# Designing a minibinder for a Bacteroidales response regulator

The target is a two-component system response regulator from a Bacteroidales bacterium.

Target sequence: MKKILILDDKEAIAKILSMYIGKENEIVWFDNPQKGIVWLDQGNIPDLIITDLNMPIMSGEEFLKYIKQNQLYREIKVIILSSNDSTTEKIRLLEMGAIDYIVKPFNPVELNLRVKKLL

Starting binder sequence: REELKERFKELFSDLDYVLEFNSSGNVFLYLVLGDKPFFYEIEEDELDSIDEDEFDEEELEIFNKIKEFFKEYLNQ

Structure prediction before any mutation:
Amino acid sequence: MKKILILDDKEAIAKILSMYIGKENEIVWFDNPQKGIVWLDQGNIPDLIITDLNMPIMSGEEFLKYIKQNQLYREIKVIILSSNDSTTEKIRLLEMGAIDYIVKPFNPVELNLRVKKLL
Amino acid sequence: REELKERFKELFSDLDYVLEFNSSGNVFLYLVLGDKPFFYEIEEDELDSIDEDEFDEEELEIFNKIKEFFKEYLNQ
Repeated sequence: MKKILILDDKEAIAKILSMYIGKENEIVWFDNPQKGIVWLDQGNIPDLIITDLNMPIMSGEEFLKYIKQNQLYREIKVIILSSNDSTTEKIRLLEMGAIDYIVKPFNPVELNLRVKKLL
Repeated sequence: REELKERFKELFSDLDYVLEFNSSGNVFLYLVLGDKPFFYEIEEDELDSIDEDEFDEEELEIFNKIKEFFKEYLNQ
């Protein structure tokens, strides 16, 4: 059983992800990245992080940078979810260390398959 | 886009949902009714293909209102 951290400020998205992915994995969800950072700093290390890009106060990009700059966390796989389908933005975030960039709207069945391949 | 989101919100604000648009302008609905998740690309045949046996009467009534909302939108 793997542990997956979900960061998305839209509760309906988090519920849907949890319903599809959570049957075989432990799901931890926060509606903002700062709560996720607190959770990580308490000694919790997930096998995968799925984060929305556009969140209030702290963006998923700022969160990704925090993860990849920290020796304790930089090996954690991070998937970015974003409504922005710009090729330039996708390439930039993959170069920053995201393992995948998935454009919303996404098919939850397809997302679950991608998650299984990473875990 | 914003007009559709606003009209949907006026009618269905009590529901757990997200409306999303892709770059081509196609509409997608993420919806939770009871403990059941649904994902739809909004198009003529998708709305009619849903298995009514999965819903109780209250859920079905809500879903039929959603179908009518989008059928009206698709006819514009």

The target–binder complexes are computer models, and every binding outcome is predicted from them rather than measured.

## Trial 1: Y17I and V18P

Both mutations fall in the first strand of the starting binder, which has no reliable placement on the target and so no assignable contacts. Predicted affinity decreases, and the starting sequence remains the working design. The variant cannot be placed either. Proline removes a backbone hydrogen-bond donor and may disturb the strand, but its effect is not separated from that of Y17I.

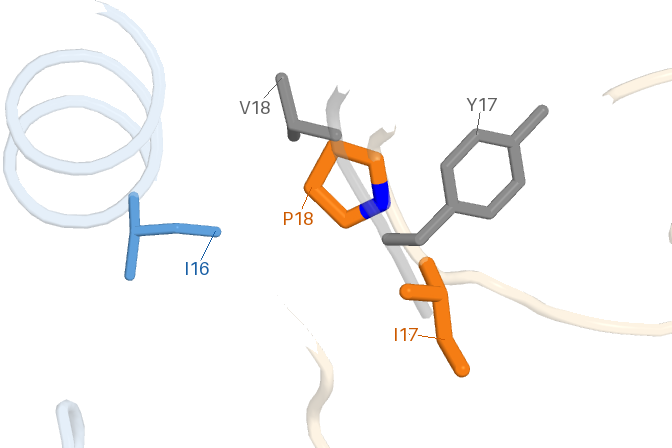
V18P and Y17I near target I16, with the old binder laid onto the new pose, old side chains in gray, new ones in orange and target residues in blue. Only one of the repeated predictions is pictured each time, with dashes for its possible hydrogen bonds; some don't hold up in repeat predictions, and the text doesn't count them.

## Trial 2: V18E

Binder V18, still without defined contacts, becomes glutamate. Predicted affinity increases, and V18E enters the working design. The binder now takes a definite position, with E18 against target K10 and I13. Glutamate plausibly suits this spot because its methylene groups can rest on the isoleucine while its negative charge lies near the lysine.

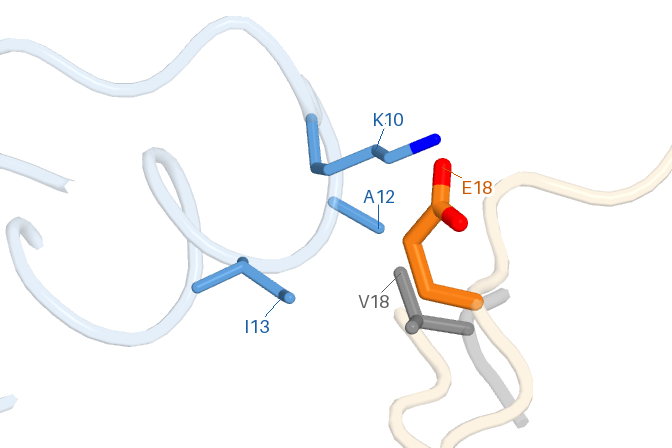
V18E beside target K10, A12 and I13.

## Trial 3: E20V, L31Y and P37M

Binder E20, in the first strand, lies against target I13 and P105, and L31, in the second, grazes target I16. Third-strand P37 sits on target helix residues I16, M19 and Y20. With all three replaced, predicted affinity is much lower, and the mutations are dropped. The model loses its defined binding position. The larger tyrosine or methionine may fit poorly, though no single mutation can be blamed.

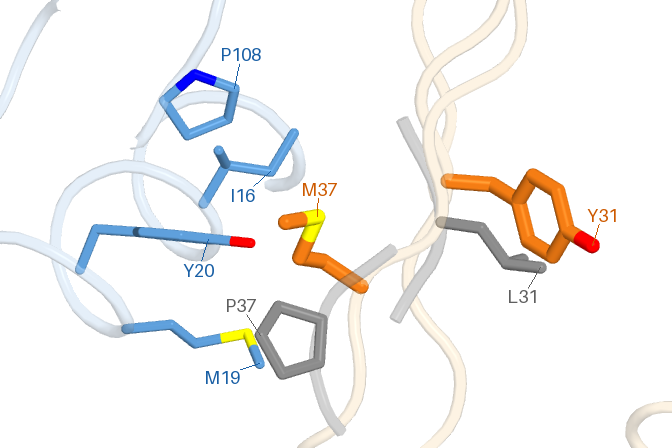
P37M and L31Y with target I16, M19, Y20 and P108.

## Trial 4: Y17M, F21M and F28N

In the binder's first strand, Y17 brushes target A12 and F21 brushes target K104 and P105. Second-strand F28 rests on that same proline. The variant is expected to be a weaker binder and is not kept. Its placement is uncertain. Polar asparagine probably covers proline less well than an aromatic ring, although the methionines could also contribute.

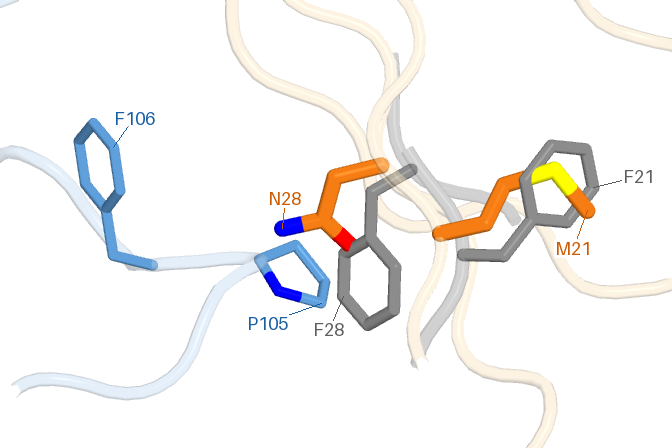
F28N and F21M near target P105 and F106.

## Trial 5: E20N, F28L and Y30R

Binder E20 meets target I13 and P105, and binder F28 also meets P105. Second-strand Y30 nestles among target I13, I16, P105 and F106 and hydrogen-bonds to the F106 backbone. Predicted affinity decreases sharply, leaving the working design unchanged. No dependable complex emerges. One likely cost is putting charged arginine in a largely nonpolar site.

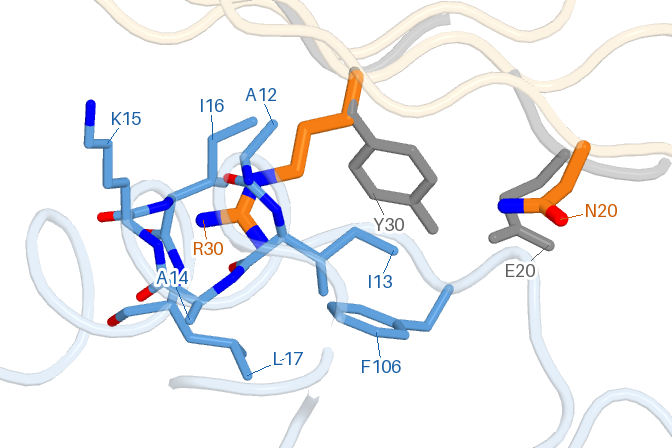
Y30R and E20N, with the variant laid onto the earlier design's pose, near target I13, I16 and F106.

## Trial 6: F28W, Y30S and D35V

This trial changes binder F28, on target P105, and Y30, between the target's I13/I16 helix and P105/F106 loop. It also replaces binder loop residue D35, which skims target M19. A much weaker binder is expected, so the set is discarded. The new contacts cannot be assigned, but serine is presumably too short to fill the tyrosine's space, despite keeping a hydroxyl.

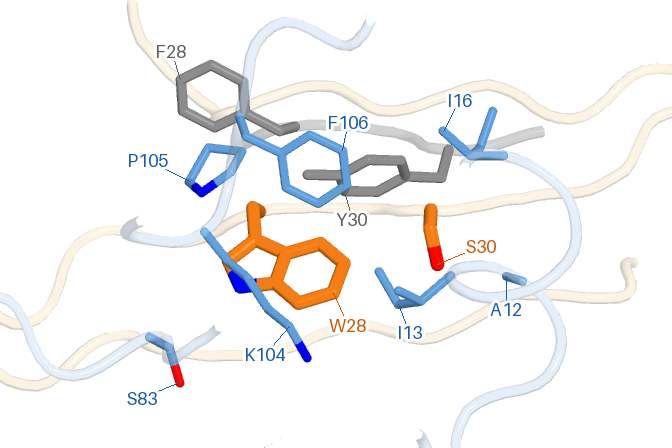
Y30S and F28W among target I13, I16, K104, P105 and F106.

## Trial 7: Y30L

Only binder Y30 changes, giving up the ring and hydroxyl that sit between the target's helix and loop. Predicted affinity is far lower, and tyrosine stays. The leucine variant finds no reliable position. Hydrophobicity alone therefore seems insufficient here, and the site probably needs the ring's shape, the hydrogen bond to target F106, or both.

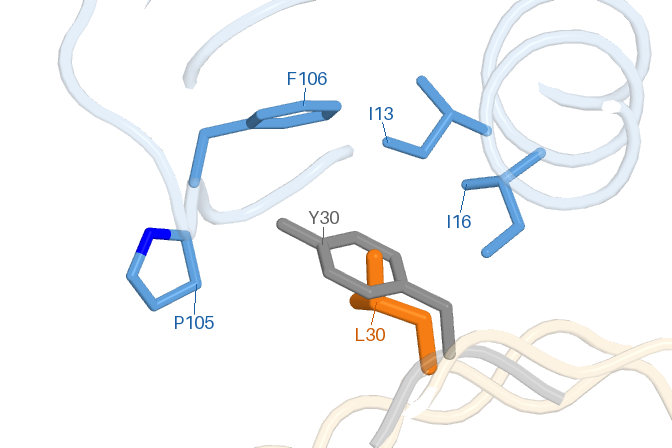
Y30L with target I13, I16, P105 and F106.

## Trial 8: P37G

Glycine replaces binder P37, which covers target I16, M19 and Y20. The result is expected to be a stronger binder and becomes the working design. G37 makes only glancing contact with those residues, but binder V32 gains packing on target A12, and binder F39 on target P105. A freer backbone may let the strands settle differently, offsetting the local loss.

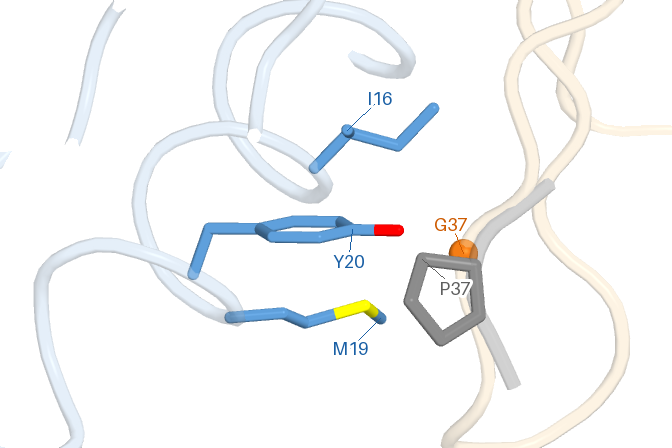
P37G opposite target I16, M19 and Y20.

## Trial 9: S23N, Y30F and V32P

Binder loop residue S23 hydrogen-bonds to target D85, and binder Y30 to the target's F106 backbone. Second-strand V32 lies on target A12, K15 and I16. Predicted affinity decreases greatly, and none of the mutations is retained. The binding arrangement becomes uncertain. Phenylalanine lacks the hydrogen-bonding hydroxyl and proline can distort a strand, so either could be responsible, as could the change at S23.

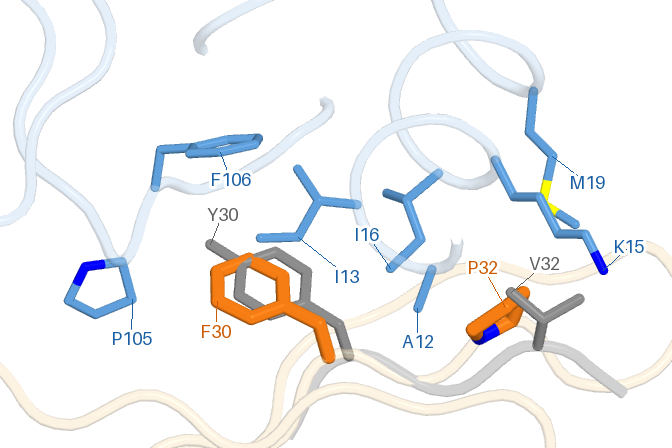
Y30F and V32P near target A12, I13, K15, I16, P105 and F106.

## Trial 10: S49N

Binder S49 sits in a loop with no consistent target contact. Predicted affinity is essentially unchanged, and the working design keeps serine. Asparagine makes no lasting contact either, which probably explains the indifference.

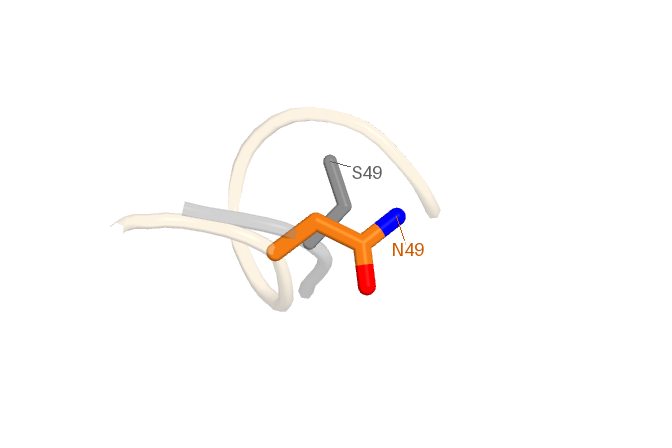
S49N, with no target residue close enough to be drawn.

## Trial 11: D16L, S49N and I62T

Binder loop residue D16 touches target A12 and forms a salt bridge with K15, but also lies near the target's negatively charged E11. Binder S49 and second-helix I62 have no steady partners on the target. Predicted affinity is higher, and all three mutations carry forward.

L16 packs against target E11, A12 and K15, while binder V32 loses its packing on the latter two. Binder N49 and T62 make no steady target contact. D16L is thus the likeliest contributor: relief of charge repulsion and added nonpolar contact may outweigh the lost salt bridge.

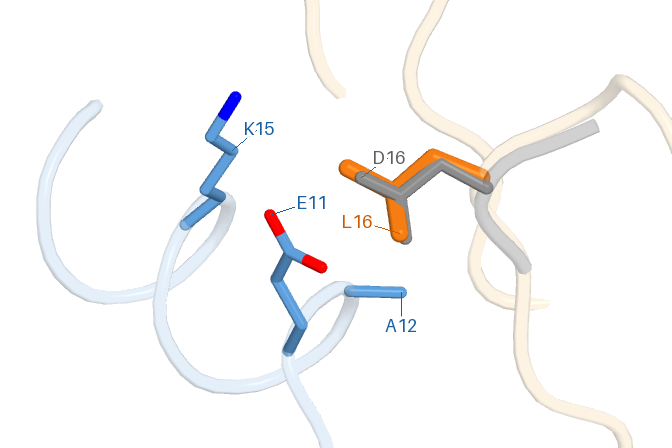
D16L beside target E11, A12 and K15.

## Trial 12: F38I and D48L

Third-strand F38 only grazes target I16, and binder loop residue D48 has no stable contact. Predicted affinity increases, so the working design takes both mutations.

I38 remains marginal to the interface, while the L48 backbone hydrogen-bonds to target N107. Binder N49 gains a hydrogen bond to target Y20, and V32 gains packing on target K15 and M19, though binder Y30 loses its packing on target F106. Since L48 bonds through its backbone, the benefit may come from a repositioned loop, which either mutation could cause.

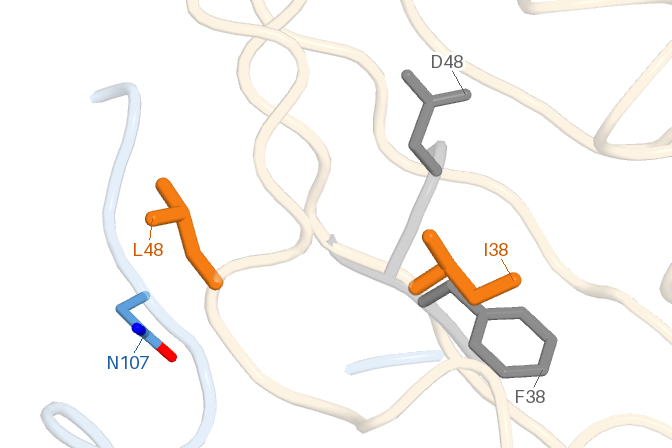
F38I and D48L with target N107.

## Trial 13: R1Q, E20V and G37P

Binder R1 has no regular target contact, E20 now rests on target I13, and the G37 backbone hydrogen-bonds to target Y20. This combination is expected to be a stronger binder and is adopted.

V20 lies against target K104 and P105, and P37 again covers target I16, M19 and Y20. Binder Q1 gains no contact, and N49 loses packing on target P108. Valine's strand preference and nonpolar surface may help. However, E20V belongs to the rejected set in trial 3, and removing proline helps in trial 8, so these choices appear to depend on the surrounding sequence.

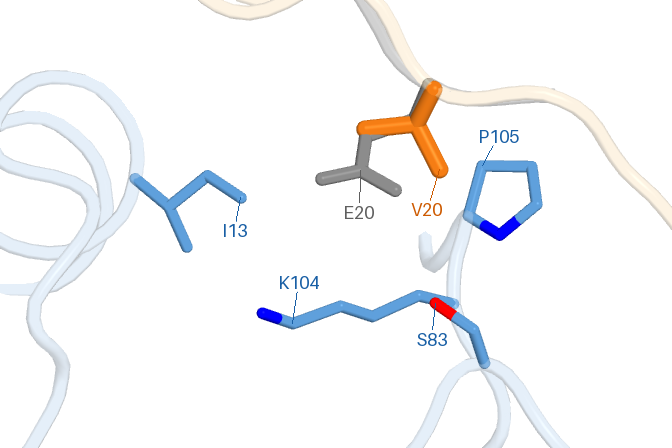
E20V near target I13, S83, K104 and P105.

## Trial 14: F28K, Y30F and F39L

All three binder aromatics touch target P105. Y30 also contacts target I13 and I16 and bonds to the F106 backbone, while third-strand F39 extends along target F106, N107 and P108. Predicted affinity is much lower, and the working design stands.

K28 still meets target P105, and F30 occupies the tyrosine's site without its hydrogen bond. L39 only skims the target. Binder N22 loses contact with target P105, and L48 loses its bond to target N107. Lost hydrogen bonds and thinner packing probably share responsibility.

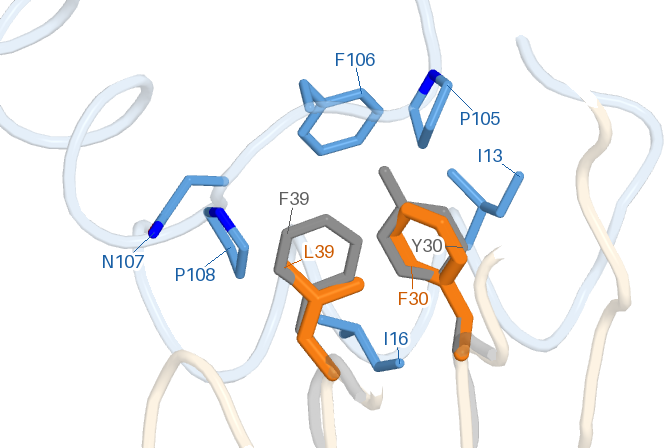
Y30F and F39L with target I13, I16 and P105 through P108.

## Trial 15: L16E, F28K and K36I

Binder L16 lies on target E11, A12 and K15, F28 covers target P105, and third-strand K36 brushes target M19. The variant is expected to be a far weaker binder and is set aside. It has no trustworthy placement. Glutamate may restore repulsion with target E11, and losing the F28 ring may add to the cost.

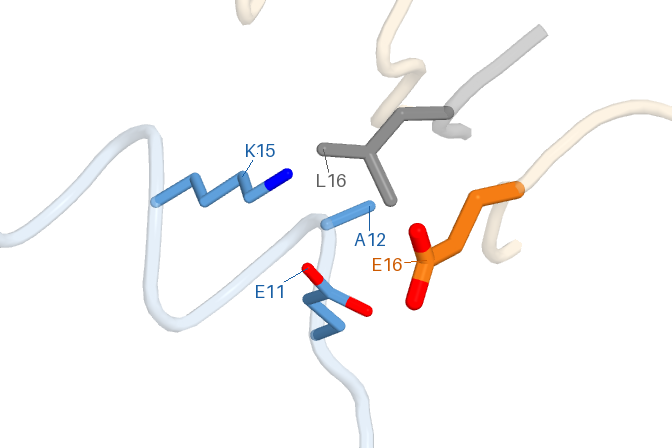
L16E next to target E11, A12 and K15.

## Trial 16: E18Q, Y30R and L31N

Binder E18 contacts target I13 and forms a salt bridge with target K10. Binder Y30 spans the target's helix and loop, and L31 lightly touches target I16. Predicted affinity decreases steeply, and the mutations are rejected. The model gives no settled complex. Neutralizing E18 and again replacing Y30 with arginine are both plausible causes, and asparagine may also weaken the second strand.

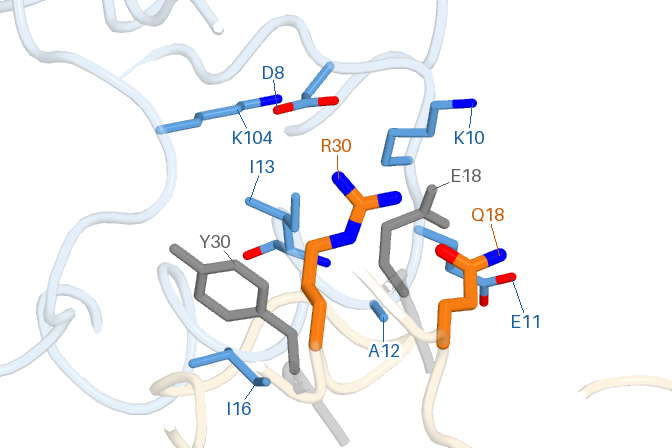
Y30R and E18Q, with the variant laid onto the earlier design's pose, near target K10, I13, I16 and K104.

## The final design and what the target wants

The best design comes from trial 13, with far higher predicted affinity than the start. It carries R1Q, D16L, V18E, E20V, F38I, D48L, S49N and I62T.

Final binder sequence: QEELKERFKELFSDLLYELVFNSSGNVFLYLVLGDKPIFYEIEEDELLNIDEDEFDEEELETFNKIKEFFKEYLNQ

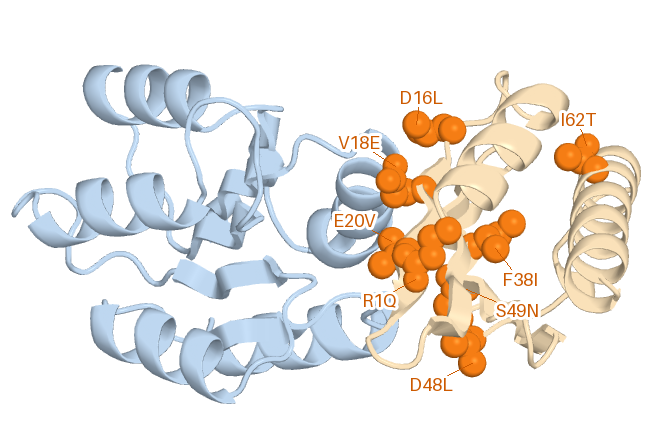
The whole final complex, with the target in pale blue, the binder in pale orange and side chains that differ from the start as orange spheres.

The predictions favor binder strands that span the target's helical face at I13, I16, M19 and Y20 and its K104–P108 segment. The best-supported binder choices, each tested by a single mutation, are tyrosine at 30, which packs between these surfaces and bonds to the target's F106 backbone, and glutamate at 18, which pairs with target K10.

Evidence from combined mutations favors aromatic binder residues at 28 and 39 around target P105, and leucine at 16 beside target E11. Compact nonpolar side chains at binder positions 20, 32 and 37 complete the packing, although glycine can also serve at 37. In the final model, binder N22 also touches target P105, while S23, the L48 backbone and N49 hydrogen-bond to target D85, N107 and Y20, respectively.

The predictions argue most clearly against replacing binder Y30. More tentatively, they disfavor negative charge at binder position 16, loss of the rings at 28 and 39, and proline at strand positions 18 and 32.